Editing a minibinder against SecY-interacting protein

Target: MDIPEKTALIEFTTRWLNQFDYAPQSEELHAIPSPCILKTEQLTVFWQPFALQPPRDLSIVEEVVGITLHPSSHIFYGTQYAGNMTAKLADIKLTLIQAWNDDDFSNLEKNLIAHLSQQKKLKRVPTIFIAATDESTEIISLNNLTGEIVKEDLITGELTTLTQDLVSFLNKLIVIN

Starting binder: MKELLKEFVEELKNASPEDFDKVMEDHKKKLMEEAGMSADDAADLLNYIVAVFWFFNRKRRRR

Folding the sequences together gives this model.
Amino acid sequence: MDIPEKTALIEFTTRWLNQFDYAPQSEELHAIPSPCILKTEQLTVFWQPFALQPPRDLSIVEEVVGITLHPSSHIFYGTQYAGNMTAKLADIKLTLIQAWNDDDFSNLEKNLIAHLSQQKKLKRVPTIFIAATDESTEIISLNNLTGEIVKEDLITGELTTLTQDLVSFLNKLIVIN
Amino acid sequence: MKELLKEFVEELKNASPEDFDKVMEDHKKKLMEEAGMSADDAADLLNYIVAVFWFFNRKRRRR
């Protein structure tokens, strides 16, 4: 049972974790309960990824929107809980998004439903967001139709292909803190 | 247009929950006046950005 997207995500996460002596920390996630938490300090939390067994999926999003989501989207969000992880692809700085806990996963589902429903209304290609960039109006998404990873302009809906699939994207990321 | 929407995101980041409706209405008017958008199209675009923005800015949403 080889799932290349799962392997790529776990390998990227391991590379990202290796830059820390102890563990990544987040002021943003302080005081927000999660199975990821290793240690809570005055203004910050130290964390590690928490593998989901069994994995979760986005079937609720599929049901509500009435579309089939690309398999990579289920793997990307259903493999683990974690904090956000900064990286770059070539010159593009990005923050890879993961769900933090069960409540955050529910919020993810709601936000994906809203995003996809609005794309449907706007007659846009359905995408599943996976990362933020330094440009507040540009995100990194999975193209639901092709499996490509794209830079998405939220204003125009323009998609620029970055990599052919999620595996290639994750393998090409350079970790930054 | 991009500058207007960047301004929107920055203002949204700093807004209290009580100010959210005002921020939305102000920027809807800006899009209508400065970018020539219909009221419906402006509202749709802002709601789309809010859906994405709220997810990426989890700390501001958590209470």

The site spans a target helix bearing N111, H115 and Q118, hydrophobic residues such as I97, F129 and I139, and loops bearing E135, L154 and I155. The binder lays its third helix across this surface, while its first helix meets the E135 and I155 loops. All structures here are computed, and every verdict on binding comes from a prediction about the interface, not a measurement. Each mutant edits the binder's running best, initially the starting sequence.

1. What does V52D do in the third helix? Prediction: the mutant ranks about level with the running best. Valine rests against target H115, I139 and L154. Aspartate gives up I139 but hydrogen-bonds to H115, which may offset the cost of placing a charge near hydrophobic residues.

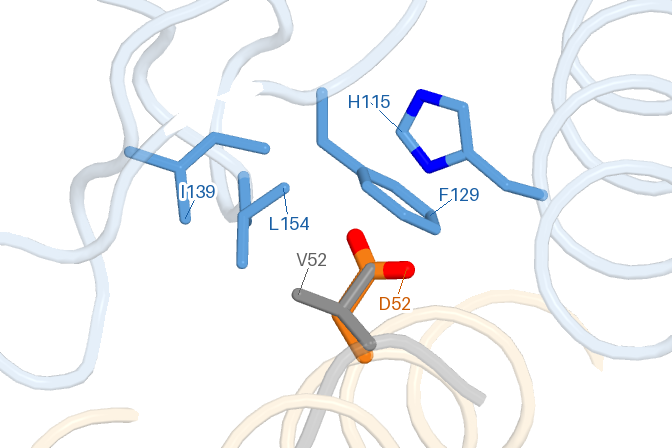
V52D near target H115, F129, I139 and L154, with the old side chain gray, the new one orange and target residues blue. Dashes in these pictures mark polar contacts in a single prediction; some don't hold up in repeat predictions, and the text doesn't count them.

2. How does K6R fare in the first helix? Prediction: binding is essentially unchanged. Both side chains form a salt bridge with target E135, so either positive group seems to serve.

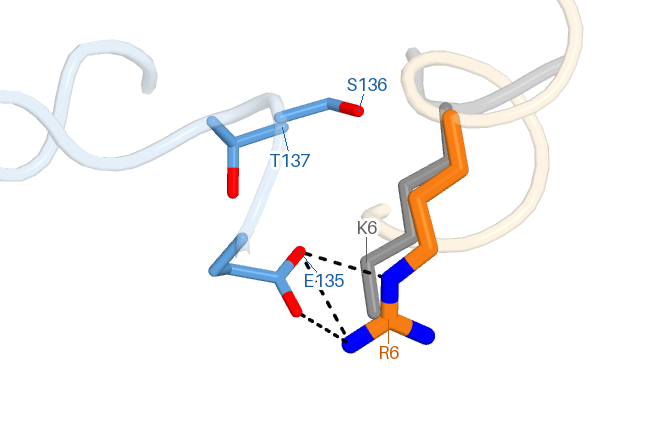
K6R beside target E135, S136 and T137.

3. What follows from M1H/I49V/A51R/F56Y? Prediction: the mutant ranks worse and cannot be placed reliably on the target. Binder F56 had nestled among target I97, F129 and I139, and A51 lay near target H115. An added hydroxyl or a bulky arginine could fit poorly there, but neither is tested alone.

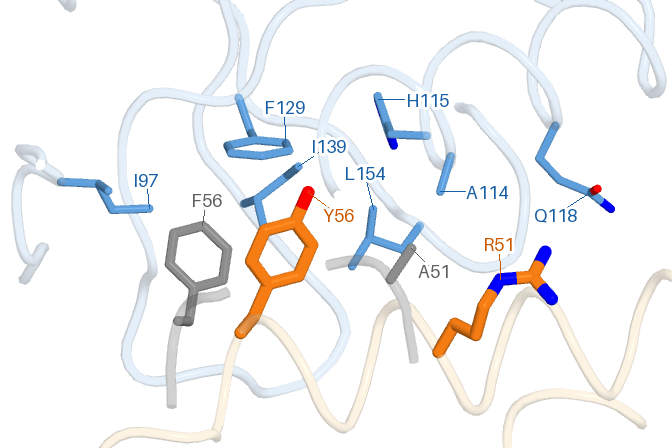
F56Y and A51R with target I97, H115, F129 and I139.

4. Does K2L/K6M change binding? Prediction: the pair weakens it, and the pose becomes uncertain. The lysines had formed salt bridges with target D153 and E135, respectively. Uncharged replacements cannot, a plausible reason for the decline.

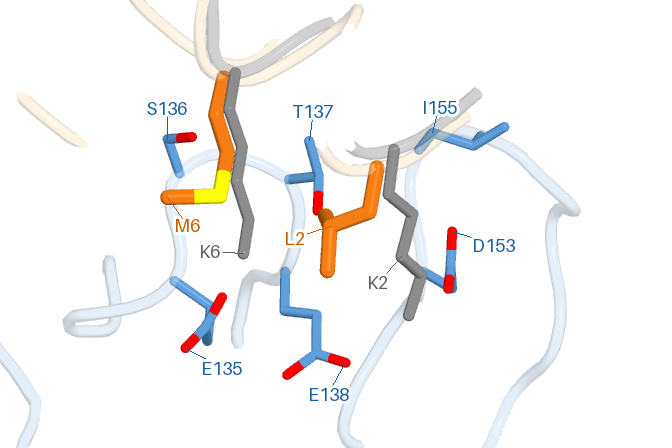
K2L/K6M laid onto the earlier design's pose, near target E135, D153 and I155.

5. Where does D44T/F55R rank? Prediction: about even with the running best. Threonine surrenders the salt bridge to target K121. Arginine leaves target I97, keeps L108, N111 and F129, and gains a salt bridge to D104, so losses and gains may cancel.

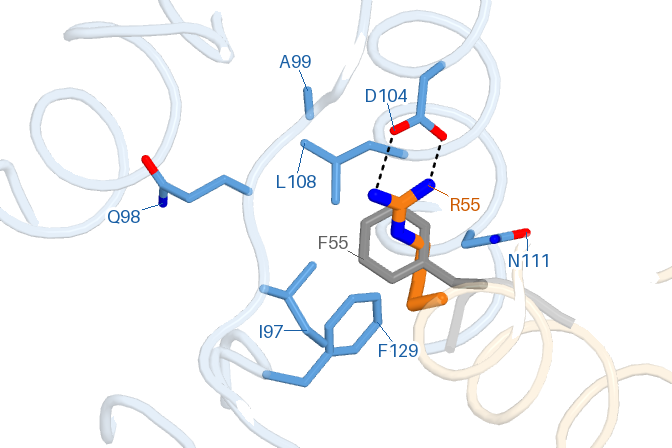
F55R among target I97, D104, L108, N111 and F129.

6. What comes of L45I/N47T? Prediction: no appreciable change. Position 45 still only grazes the target, and threonine sits closer against target Q118. The salt bridge from binder K2 to target D153 disappears, suggesting that it is dispensable.

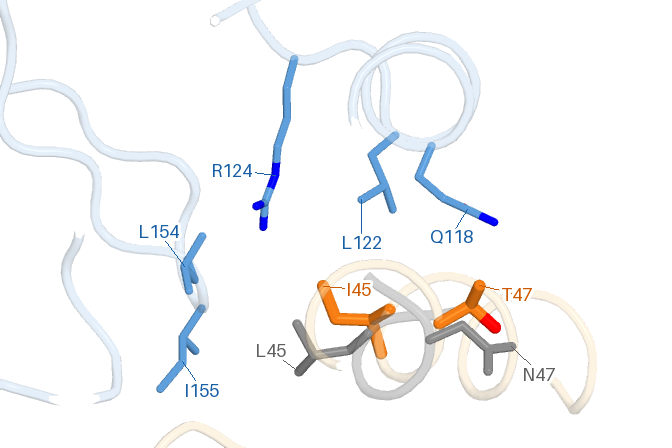
L45I/N47T near target Q118, L122, L154 and I155.

7. Does K59I matter? Prediction: the rank holds steady. Lysine only brushes target E28, while isoleucine leans on target N84. A hydrophobic group against this polar residue apparently adds little.

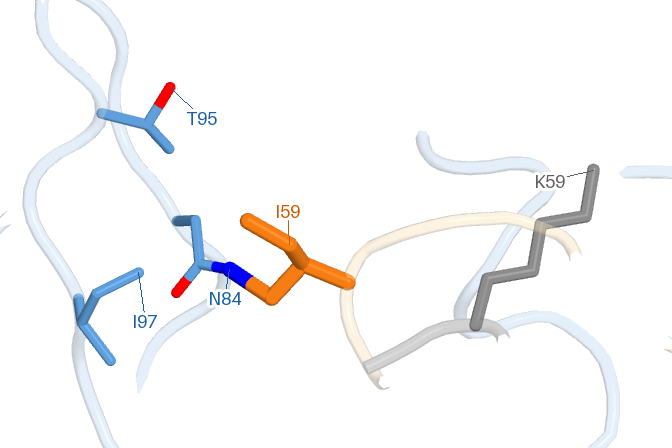
K59I near target N84, T95 and I97, with the old binder laid onto the new pose.

8. How does Y48L/F56E/R61Y/R62Y compare? Prediction: it ranks far better and becomes the running best. Leucine keeps target H115, Q118 and L154 but loses the hydrogen bond to E152. Binder Y61 reaches target N107, and Y62 lies against target I32 and D103 while hydrogen-bonding to N101. The pose shifts: binder W54 meets target L108, and E56 makes none of phenylalanine's hydrophobic contacts. The helix may simply seat better, though no single edit can take the credit.

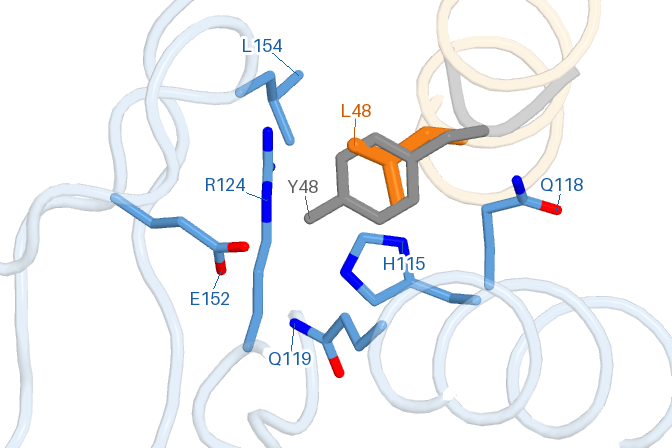
Y48L beside target H115, Q118, E152 and L154.

9. What is the effect of K2H/L5M/F55T/K59S? Prediction: weaker binding. Histidine gains a hydrogen bond to target D153, but methionine loses target T137, and serine only skims the surface. Threonine retains just I97 from phenylalanine's contacts with target N84, I97 and A132. That shrinkage is a plausible cause, though not an isolated one.

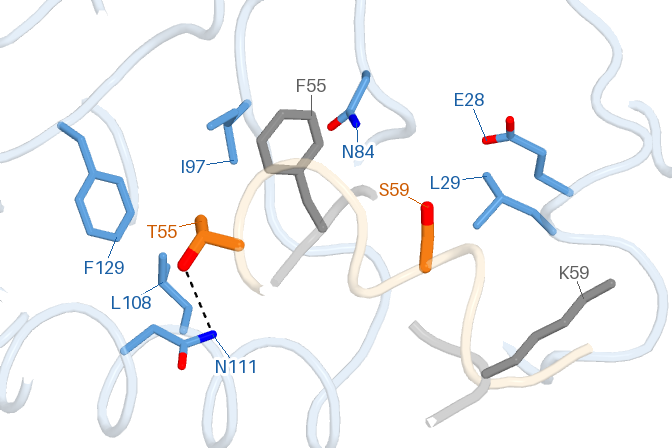
F55T and K59S with target E28, L29, N84 and I97.

10. What about D44S/L48M/V52S/F55W? Prediction: the mutant roughly ties with the running best. S44 loses the salt bridge to target K121 but keeps a hydrogen bond to Q118. M48 extends to target Q119 and R124, S52 leaves H115 and I139, and W55 still covers I97 and A132. The exchanges appear to balance.

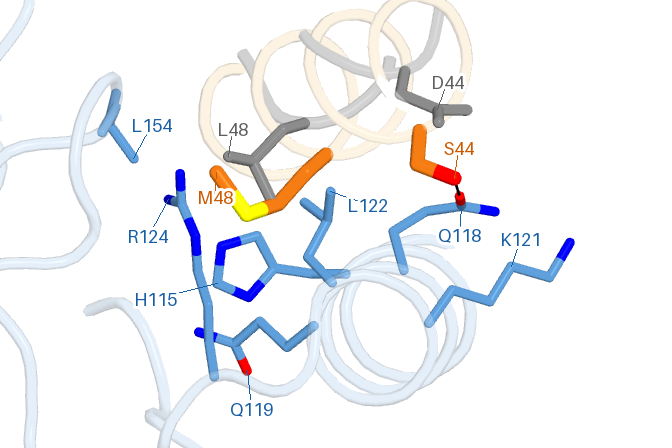
L48M and D44S near target H115, Q118, K121 and R124.

11. How does K6R/R58Y do? Prediction: it ranks far worse. The salt bridge to target E135 survives. Binder R58, however, had paired with target D104, hydrogen-bonded to the Q98 backbone and rested on L29 and W100, and tyrosine holds none of these. Binder W54 also loses target L108 and N111. Since K6R was neutral on the starting design, R58Y is the likelier cause.

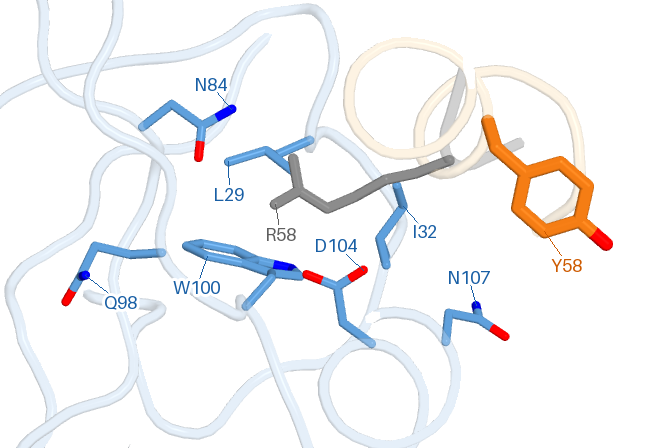
R58Y with target L29, Q98, W100 and D104.

12. What happens with D44A/V52A? Prediction: binding strengthens, and this mutant is the new running best. A44 trades polar bonds with target Q118 and K121 for nonpolar contact with K121 and L122. A52 touches target L154 instead of H115, F129 and I139. Binder K2 and L45 settle against target I155, and N47 against Q118. Small, helix-favoring alanines may allow a snugger fit, but their contributions cannot be separated.

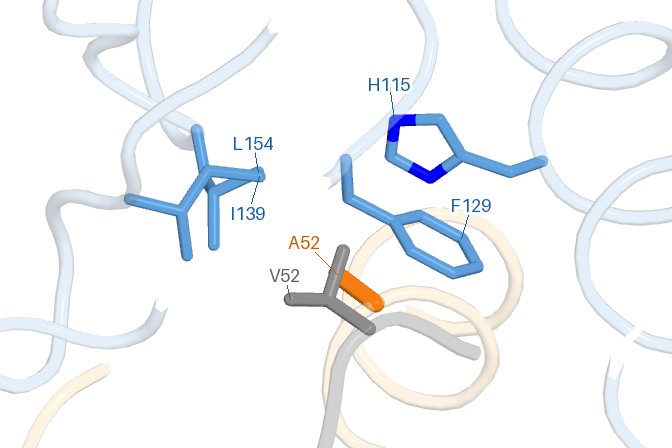
V52A near target H115, F129, I139 and L154.

13. What does L5M do alone? Prediction: it ranks better and is carried forward. Both side chains lie against target I155, while binder L48 loses target L154 and Y62 loses target P33. The contacts do not explain the gain. This edit also appeared in mutant 9, so a group's result can hide a useful member.

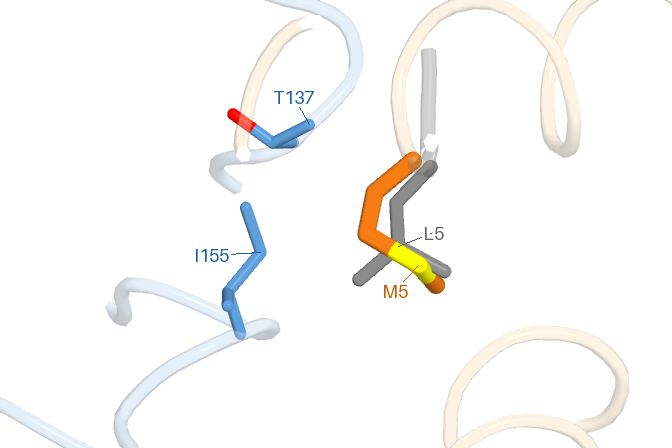
L5M beside target T137 and I155.

14. Where does D21E/N47I land? Prediction: below the running best. Position 21, in the second helix, stays clear of the target, and position 47 touches target Q118 either way. Isoleucine may suit that polar neighbor less well, but the contacts offer no clear cause.

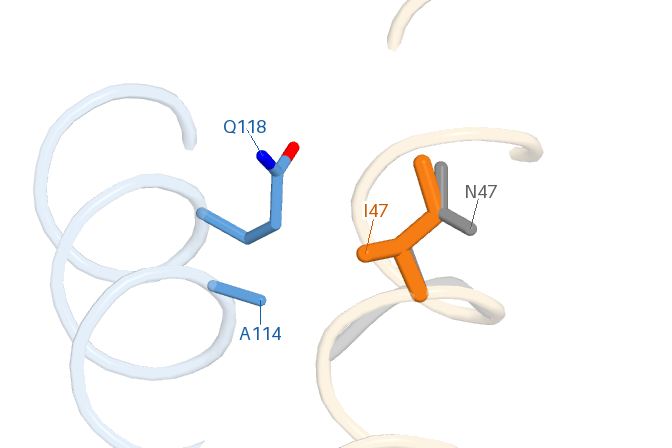
N47I next to target A114 and Q118.

15. How does M1A/A44V/L45Y/Y61F compare? Prediction: binding is much weaker. A1 loses target I155, and F61, lacking the hydroxyl, draws back from target N107. The larger V44 and Y45 add contacts with target Q118 and L122, respectively, yet binder K2 loses I155, D41 loses L122 and L48 loses R124. Added bulk may unseat this end of the helix, though the other edits could contribute.

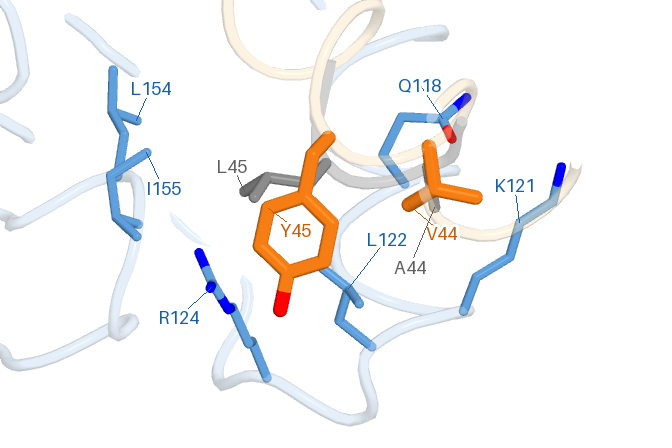
L45Y and A44V near target Q118, L122, R124 and I155.

16. What results from K6R/A44G? Prediction: the mutant ranks worse. Arginine again pairs with target E135. Glycine loses alanine's contact with target L122, while binder D41 also leaves L122 and A52 leaves L154. The missing methyl group and glycine's poor helix propensity are the likelier explanation.

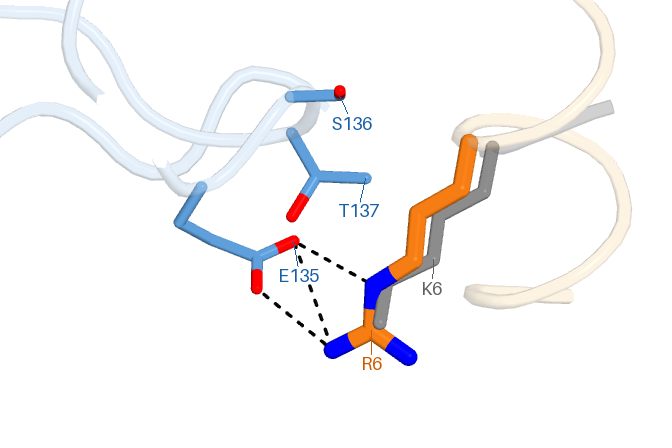
K6R with target E135, S136 and T137.

17. What does L45W/A51Q do? Prediction: it greatly weakens binding. Tryptophan reaches only target I155, as leucine did. Alanine had fitted against target N111, A114 and H115, whereas glutamine keeps only A114, and binder L48 loses its backbone hydrogen bond to target H115. Either enlargement could be pushing the helix away.

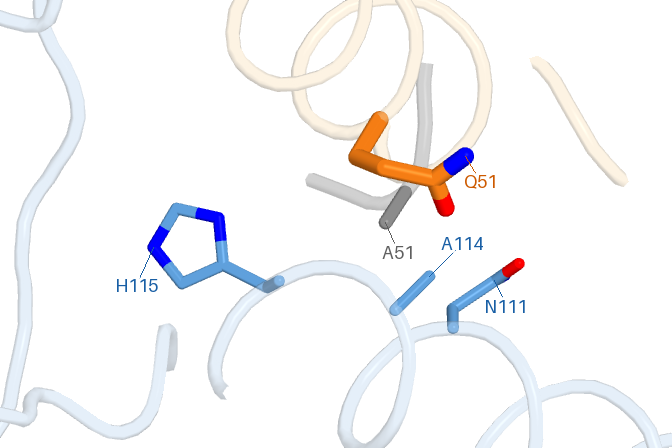
A51Q against target N111, A114 and H115.

The best design overall is mutant 13, which carries L5M/D44A/Y48L/V52A/F56E/R61Y/R62Y. It ranks far better than the start, and its interface is predicted with confidence.

Final binder: MKELMKEFVEELKNASPEDFDKVMEDHKKKLMEEAGMSADDAAALLNLIVAAFWFENRKRYYR

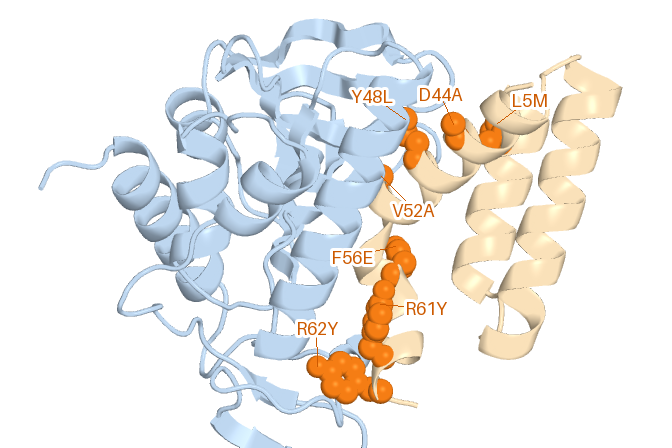
The final complex, with the target pale blue, the binder pale orange and side chains that differ from the start as orange spheres.

The predictions favor a closely seated third helix. Binder R58 appears central, pairing with target D104 and the Q98 backbone. Aromatic W54 and F55 cover the patch around target I97, F53 meets I139 and L154, and tyrosines at 61 and 62 reach N107, I32 and N101. Leucine at 48 suits target H115 and Q118, with alanines at 44, 51 and 52 where the surfaces approach closely. In the first helix, the favored arrangement has methionine at 5 against target I155 and a positive side chain at 6 facing E135.

Changes to avoid, all seen in combinations predicted to weaken binding, are replacing R58 with tyrosine, removing both first-helix charges at 2 and 6, enlarging A51, putting aromatics at 45, glycine or valine at 44, and threonine at 55. Binder E56 lies near the like-charged target E28, so its presence in the best design does not show that the target prefers an acid there.